The target is a RES domain-containing protein from Flavobacteriaceae, and the sequence used here may be a single domain of it.

Target sequence: MNIYRIAKTKYINDLSGEGARLYGGRWNKKGTAVIYFSEHLSLCVLEMLTRLDYEDLSEGFMFLEAEIPSSLLSHLPNPEKVSLFWRNNPPISNTQEYSSNFLLEKNSLGFSIPSAVLPNERNIILNPFHKDFSSFKILQTGTLELDARIYN

The binding site centres on a loop and the helical residues beside it. Facing it is a minibinder of 75 residues that makes its contacts through two helices.

Starting design: MTESERDAYLYGKYEVLYNAAGGMLLVLNELLIAAQGAGDERETRELQRAAAAVTAFHYFNQKQMKRLAYRERKR

Backbone model:
């Protein structure tokens, strides 16, 4: 399956999961290295827009398209079973604790979960240190070119 | 007190409130599950109202922390 990521130019090739490890995310606690992807490049754009302020636009963004075998992903069930507030911003620790423990217990490459931004579509969270991460294939990277009206 | 020292002090205060609001939401989640399971509609509504207020406060505290961190980064 194809998966997508957006990052600033200086970080697009950084597959270490260091950013998520340092700051945590909805589906990882601080100290757990993961990389967040989306099923669609357009979903990546929506996710990015929820986190932008005006200052973040001073640097260029790139996209990364990659391929992974979907059979290597676990499927997290209904996120509401983890927390009634799983879509909250900021995230609360229930979803962070659950997924961090899930990755450790399942010893899996990663998992797919509905997006808190657009729950009809899925995000993919990968463990870059898993033995099966060797199956991750970068298909392309490129400059992210969005219509200027998106930033208004 | 320097501007940088004042910002660090305020950041610490908002961080305490941010963490406290997060903890309140953890408890509210458990209470809401219980109230819904018991069919207590009044308690459910009151807890939902509380959760909405704490969610807004949680976000406000994060915004203050980000603002103060941004000011320090630009120094």
């Amino acid at each position: 399956m194809n998966i997508y990521r957006i990052a600033k130019t200086k970080y697009i090739n950084d597959l270490s999961g260091e950013g998520a490890r340092l700051y945590g995310g909805r589906w990882n606690k601080k100290g757990t290295a993961v990389i967040y992807f989306s099923e669609h490049l357009s979903l990546c754009v929506l996710e990015m827009l929820t986190r932008l302020d005006y200052e973040d636009l001073s640097e260029g963004f790139m996209f990364l398209e990659a391929e992974i075998p979907s059979s290597l992903l676990s499927h997290l069930p209904n996120p509401e079973k983890v927390s009634l507030f799983w879509r909250n911003n900021p995230p609360i620790s229930n979803t962070q604790e659950y997924s961090s423990n899930f990755l450790l217990e399942k010893n899996s490459l990663g998992f797919s979960i509905p997006s808190a931004v657009l729950p009809n579509e899925r995000n993919i969270i990968l463990n870059p240190f898993h033995k099966d991460f060797s199956s991750f294939k970068i298909l392309q990277t490129g400059t992210l070119e969005l219509d200027a009206r998106i930033y208004n | 007190m320097t501007e940088s020292e004042r910002d660090a002090y305020l950041y610490g205060k908002y961080e305490v409130l941010y963490n406290a609001a997060g903890g309140m939401l953890l408890v509210l989640n458990e209470l809401l599950i219980a109230a819904q399971g018991a069919g207590d509609e009044r308690e459910t509504r009151e807890l939902q109202r509380a959760a909405a207020a704490v969610t807004a406060f949680h976000y406000f505290n994060q915004k203050q922390m980000k603002r103060l961190a941004y000011r320090e980064r630009k120094r």

The target loop mixes the hydrophobic side chains of L84, F85, P90 and I92 with polar groups. At the start, binder helix 1 lies against target L84, F85, I92 and N94, while helix 2 meets target F85, N88 and P90 and reaches E55 near its far end. All structures and binding outcomes described here are computed, not measured. Each trial is compared with the reference, the best design up to that point.

## Trial 1: N29→D + Q62→W

Binder N29 hydrogen-bonds to the backbone of target L84 and rests on F85, while binder Q62 lies against target P90. With N29→D + Q62→W, predicted binding is improved, and both edits enter the reference. D29 keeps the old contacts and adds hydrogen bonds to target S83 and N94, and the broad ring of W62 spans target P90 and Y54. Either change could explain the gain.

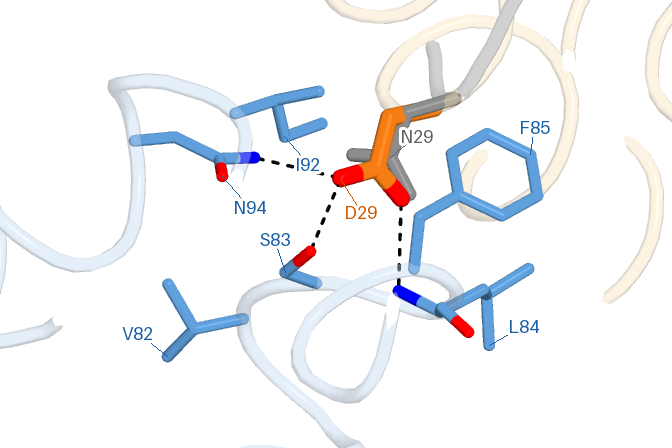
Binder N29→D beside target S83, L84, F85 and N94, with the old side chain gray, the new one orange and target residues blue. Dashes in these pictures mark polar contacts in a single prediction; some don't hold up in repeat predictions, and the text doesn't count them.

## Trial 2: I33→R

I33→R replaces a branched hydrophobic residue on helix 1 that touches target L84. The variant comes out ahead in the prediction and becomes the reference. R33 still lies on L84 and also hydrogen-bonds to the target backbone at E80 and K81, while binder K63 gains a bond to target Y54. A long side chain with a polar tip probably suits this edge of the hydrophobic patch.

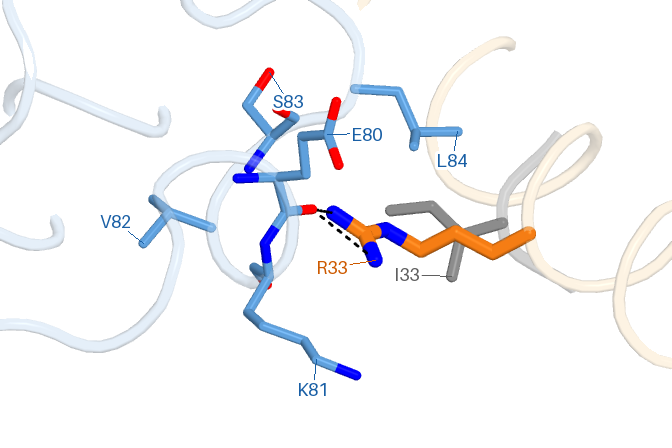
Binder I33→R with target E80, K81 and L84.

## Trial 3: R33→A + Q36→N

Both edits shorten binder side chains: R33, which reaches target E80, K81 and L84, and Q36, which only grazes L84. Predicted binding is reduced. A33 loses the backbone bonds and most of the contact with L84, while N36 remains marginal. Position 33 is the likelier cause, though the edits are not separated.

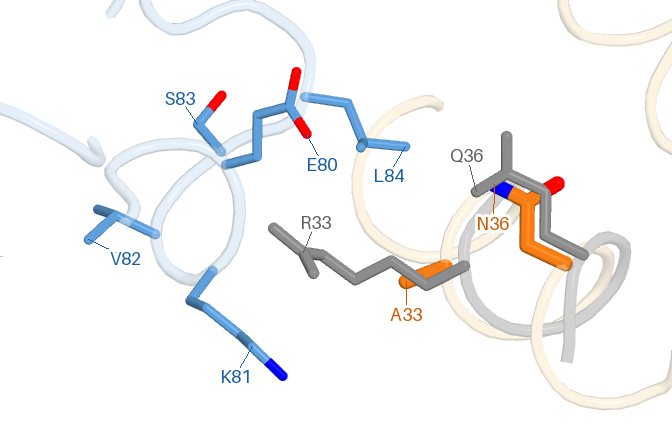
Binder R33→A + Q36→N with target E80, K81 and L84.

## Trial 4: R33→E + A51→I

R33→E reverses the charge beside target E80 and K81, and A51→I enlarges a helix 2 residue that touches target F85. The result is a large predicted loss. The binder can no longer be placed reliably, so its contacts cannot be read. Repulsion from target E80 and crowding at F85 are both plausible.

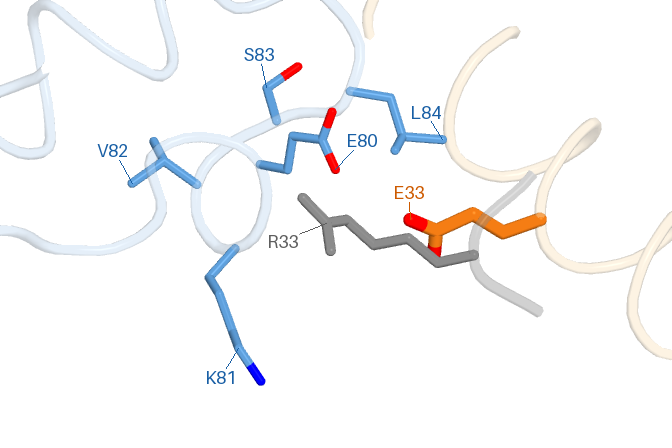
Binder R33→E with target E80 through L84.

## Trial 5: D29→Q

Binder D29 hydrogen-bonds to target S83, N94 and the L84 backbone, and D29→Q makes it longer and neutral. This design is expected to be a much weaker binder. Q29 keeps those bonds, but binder L32 leaves target L84 and binder K63 leaves target Y54. The extra length may disturb the fit, although the contacts hardly explain so large an effect.

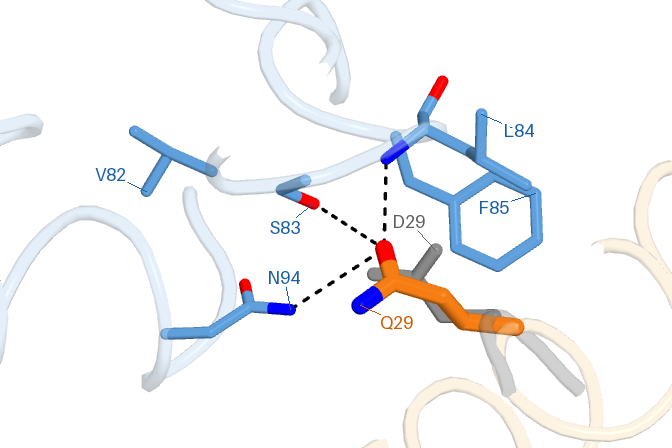
Binder D29→Q with target S83, L84, F85 and N94.

## Trial 6: Q36→V + H58→I

Branched hydrophobic residues replace binder Q36, at the fringe of target L84, and binder H58, which rests on target P90. The variant comes out far behind in the prediction. I58 still touches P90, but V36 has no stable partner, binder L28 loses target F85, and binder D29 loses its bond to target N94. Side chains that branch close to the backbone may alter how the helices sit.

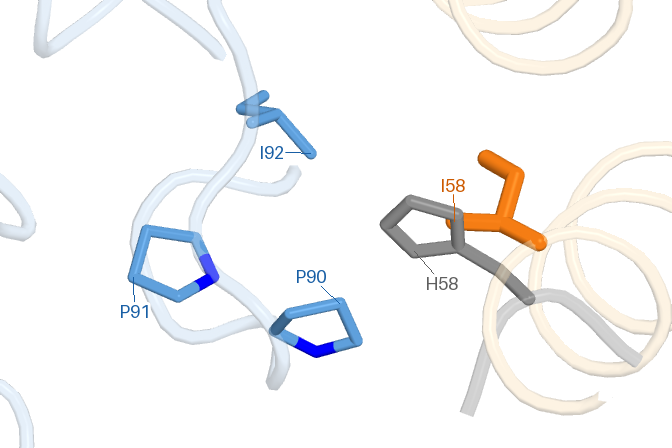
Binder H58→I with target P90, P91 and I92.

## Trial 7: D29→G + R33→E

D29→G removes the side chain bonded to target S83 and N94, and R33→E puts an acid where arginine meets the target E80 backbone. Predicted binding is greatly reduced. G29 only brushes target L84 and F85, E33 retains just the L84 contact, and binder L28 comes off F85. Lost contacts, glycine's poor helix propensity and charge repulsion could all contribute.

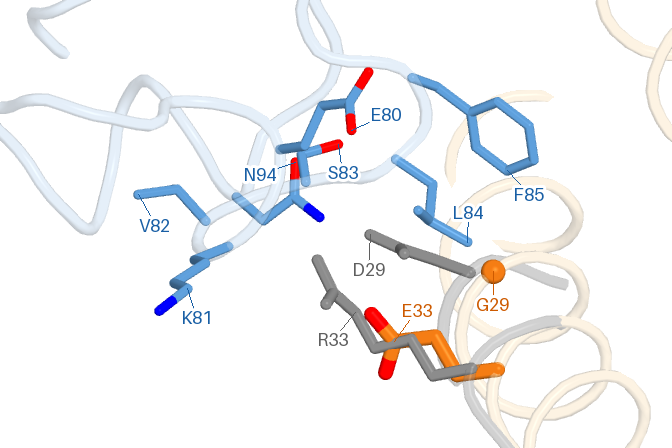
Binder D29→G + R33→E with target E80, K81, S83, L84, F85 and N94.

## Trial 8: R33→Q

R33→Q puts a neutral amide in place of the arginine that bonds to target E80 and K81 and lies along L84. Predicted binding is essentially unchanged, and the reference keeps R33. Q33 touches L84 without making the backbone bonds. Those bonds therefore seem dispensable when a fairly long polar side chain still covers L84.

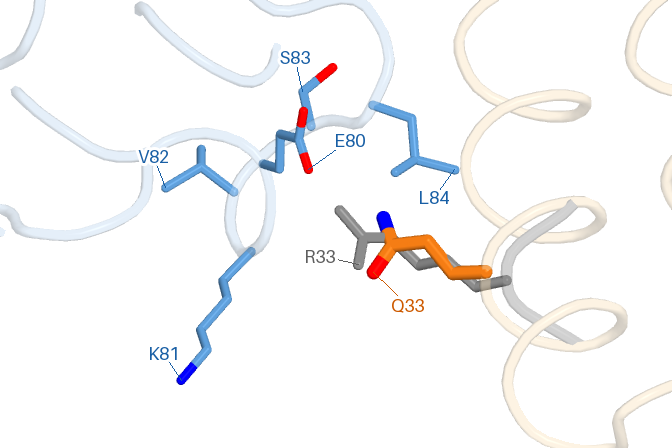
Binder R33→Q with target E80, K81 and L84.

## Trial 9: L32→P + K63→N

Binder L32 covers target L84 and F85, and binder K63 touches and hydrogen-bonds to target Y54. Changing them to proline and asparagine gives a predicted loss. N63 preserves the Y54 contacts, but P32 loses F85, and neighbouring R33 lets go of target E80 and L84. Proline lacks the backbone NH that a helix needs, so distortion of helix 1 is a likely reason.

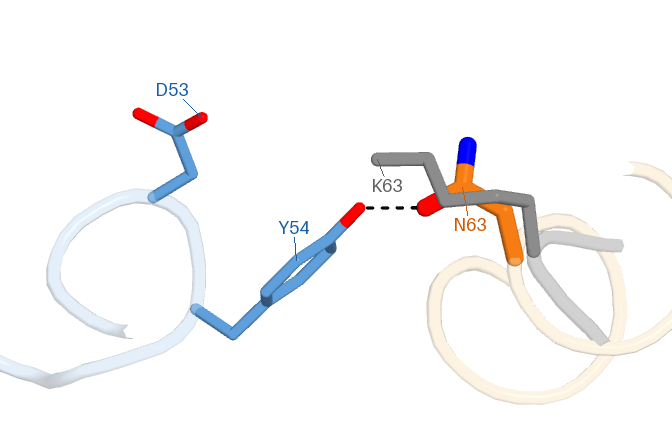
Binder K63→N with target D53 and Y54.

## Trial 10: L28→A + R33→H

L28→A trims a binder contact with target F85, while R33→H shortens the residue reaching target E80, K81 and L84. A much weaker binder is expected. No dependable bound arrangement emerges. Thinner cover over target L84 and F85 may be responsible, but neither edit can be singled out.

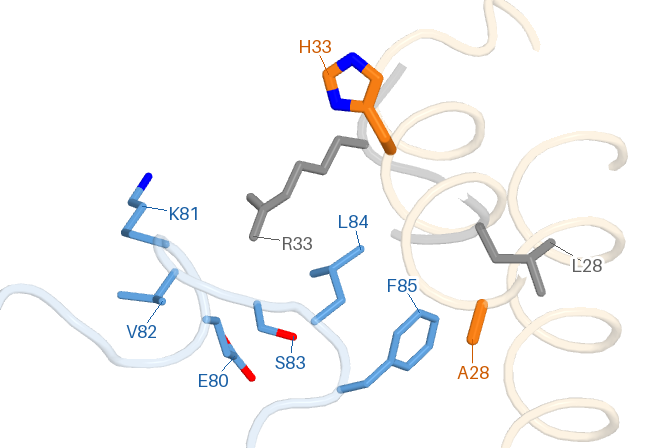
Binder L28→A + R33→H laid onto the reference pose, with target E80 through F85.

## Trial 11: D29→N

D29→N restores the starting residue where aspartate bonds to target S83, N94 and the L84 backbone. The prediction puts the two designs about level, and D29 stays. N29 keeps only the L84 backbone bond and the contact with target F85. A compact polar shape thus appears to matter more than charge, which suggests that W62 supplied much of the gain in trial 1.

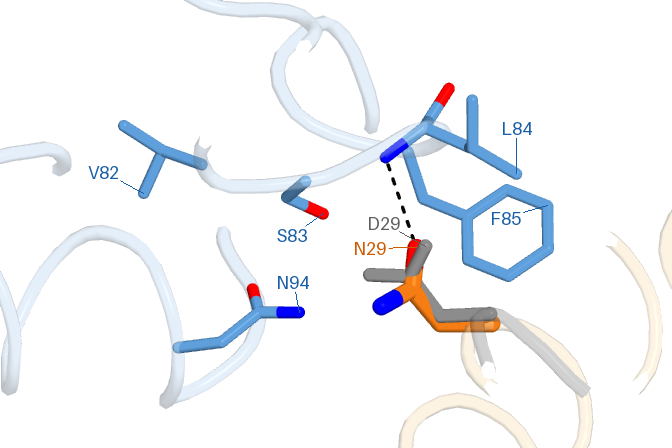
Binder D29→N with target S83, L84, F85 and N94.

## Trial 12: L25→V + R33→H

Binder L25 sits against target F85 and I92, and binder R33 against target E80, K81 and L84. Shortening both brings a large predicted loss. V25 keeps its partners and H33 keeps only L84, while binder L28 and L32 lose target F85 and L84, respectively. Helix 1 probably sits less snugly, despite a new contact between binder Y59 and target N89.

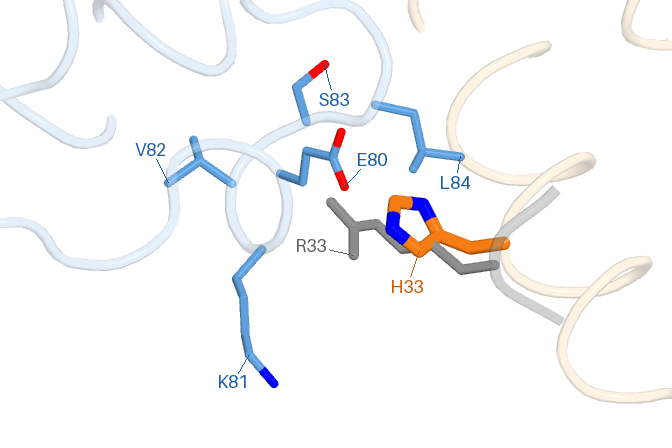
Binder R33→H with target E80, K81 and L84.

## Trial 13: D29→W

D29→W places a bulky ring where a small acid meets target S83, L84, F85 and N94. Predicted binding is sharply reduced. The binder shifts: W29 lies on target F85, N88 and I92, binder L25 and L26 lose their contacts, and binder Y11 and E15 meet target Y23 and K30. The original arrangement apparently has no room for tryptophan.

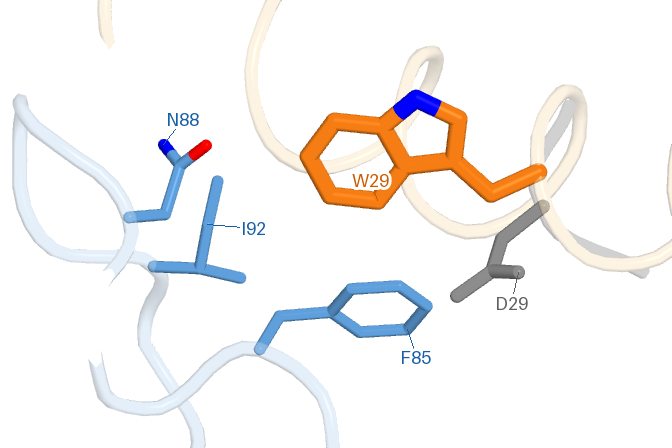
Binder D29→W with target F85, N88 and I92, the reference binder laid onto the variant's pose.

## Trial 14: K63→R

K63→R keeps the positive charge of a helix 2 residue that hydrogen-bonds to target Y54. There is no appreciable predicted change, and the reference retains K63. R63 makes no lasting contact with the target, so the lysine's bond probably contributes little.

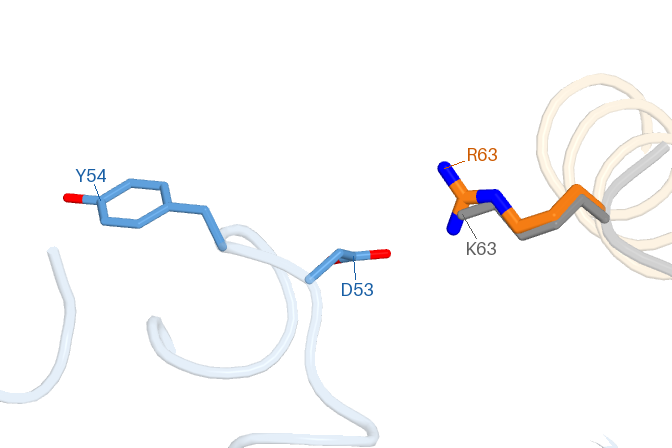
Binder K63→R with target D53 and Y54.

## Trial 15: L26→S + D29→G

Binder L26 leans on target N94, and binder D29 bonds to target N94, S83 and L84. With serine and glycine in their places, the design falls far behind in the prediction. S26 hydrogen-bonds to N94, but G29 scarcely reaches the loop and binder L28 loses target F85. The resemblance to trial 7 points to glycine, though again it has a companion edit.

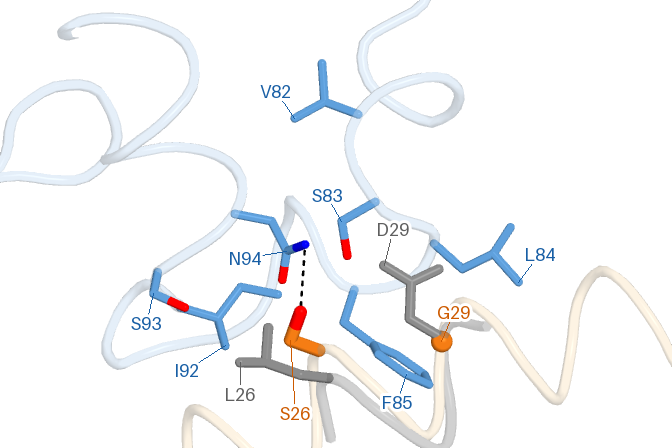
Binder L26→S + D29→G with target S83, L84, F85 and N94.

## Trial 16: L26→F

L26→F enlarges the binder residue resting on target N94. The variant is expected to be a weaker binder. F26 still touches N94, but binder L25 loses target I92 and binder K63 loses target Y54. The rigid ring may hold its neighbours away from the surface.

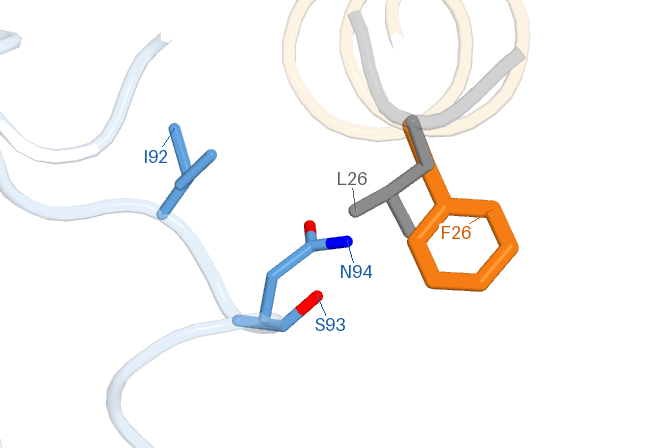
Binder L26→F with target I92, S93 and N94.

## Trial 17: G22→D + L28→I

G22→D adds a side chain at a binder position with no regular target contact, and L28→I reshapes one that touches target F85. The pair yields a predicted gain, and both edits join the reference. D22 lies against target I92 and S93 and hydrogen-bonds to the side chain and backbone of S93, while I28 keeps F85. The new contacts, and perhaps a steadier helix without glycine, are plausible reasons, but I28 may also contribute.

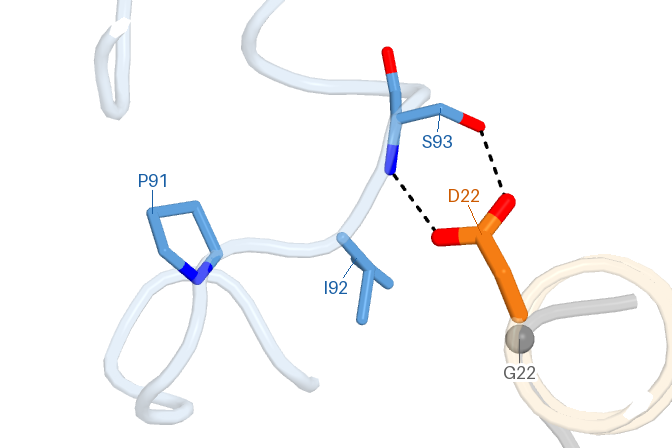
Binder G22→D with target P91, I92 and S93.

## Trial 18: L26→F

L26→F again replaces the leucine on target N94, now in a binder carrying D22 and I28. Predicted binding is reduced. F26 keeps its contact, but binder L25 again loses target I92, and binder D29 loses its bond to target N94. The repetition supports the inference that the ring crowds this spot.

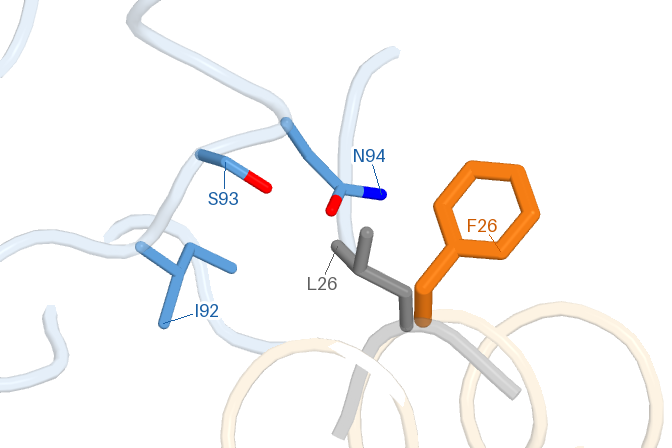
Binder L26→F beside target I92, S93 and N94.

## Trial 19: D29→K + L32→K

Lysines replace binder D29, bonded to target S83, L84 and N94, and binder L32, which covers target L84 and F85. The predicted loss is large. No reliable placement of the binder is found. Long charged side chains probably suit neither the confined polar site nor the hydrophobic patch.

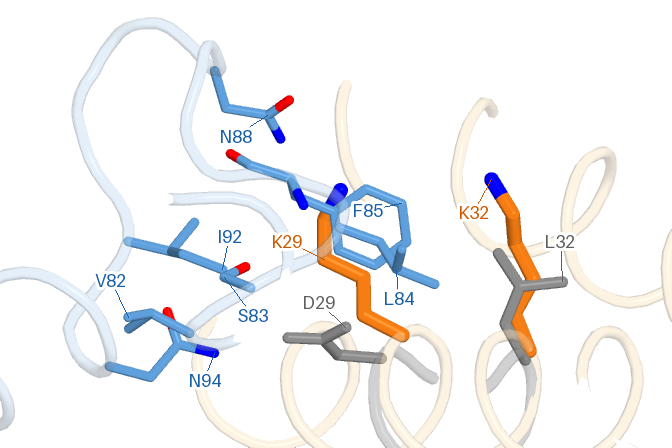
Binder D29→K + L32→K laid onto the reference pose, with target S83, L84, F85 and N94.

## The final design

The best design is the reference from trial 17, carrying G22→D + L28→I + N29→D + I33→R + Q62→W. It is expected to be a much stronger binder than the starting design, and its interface is predicted with confidence.

Final sequence: MTESERDAYLYGKYEVLYNAADGMLLVIDELLRAAQGAGDERETRELQRAAAAVTAFHYFNWKQMKRLAYRERKR

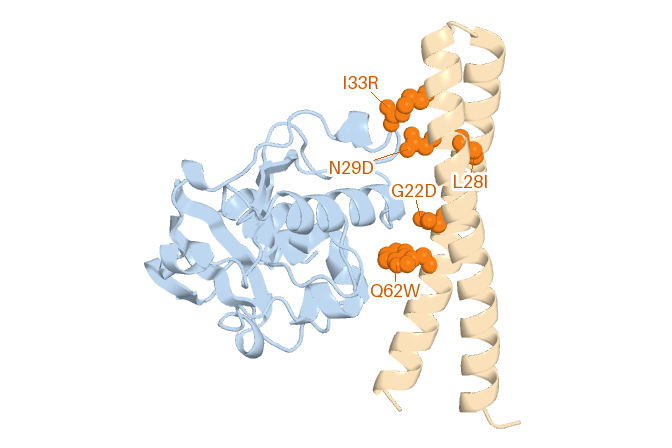
The final complex, with the target pale blue, the binder pale orange and side chains that differ from the start as orange spheres.

## What the target wants

The predictions favor hydrophobic cover over the target loop. Binder I28, L32 and A51 surround target F85, with L32 also on target L84 and L25 on target I92. On helix 2, the rings of H58, Y59 and W62 gather at target P90, and T55 hydrogen-bonds to target N88.

Around this core, they favor polar residues of suitable length. Binder position 29 does best with compact aspartate or asparagine, and position 33 with longer arginine or glutamine. Aspartate at 22, facing target S93, is favored together with I28, while position 63 accepts either lysine or arginine.

The predictions argue directly against glutamine or tryptophan at binder position 29 and phenylalanine at 26. On the weaker evidence of paired edits, they also discourage glycine or lysine at 29, proline or lysine at 32, smaller residues at 25 and 28, isoleucine at 51 or 58, and alanine, glutamate or histidine at 33.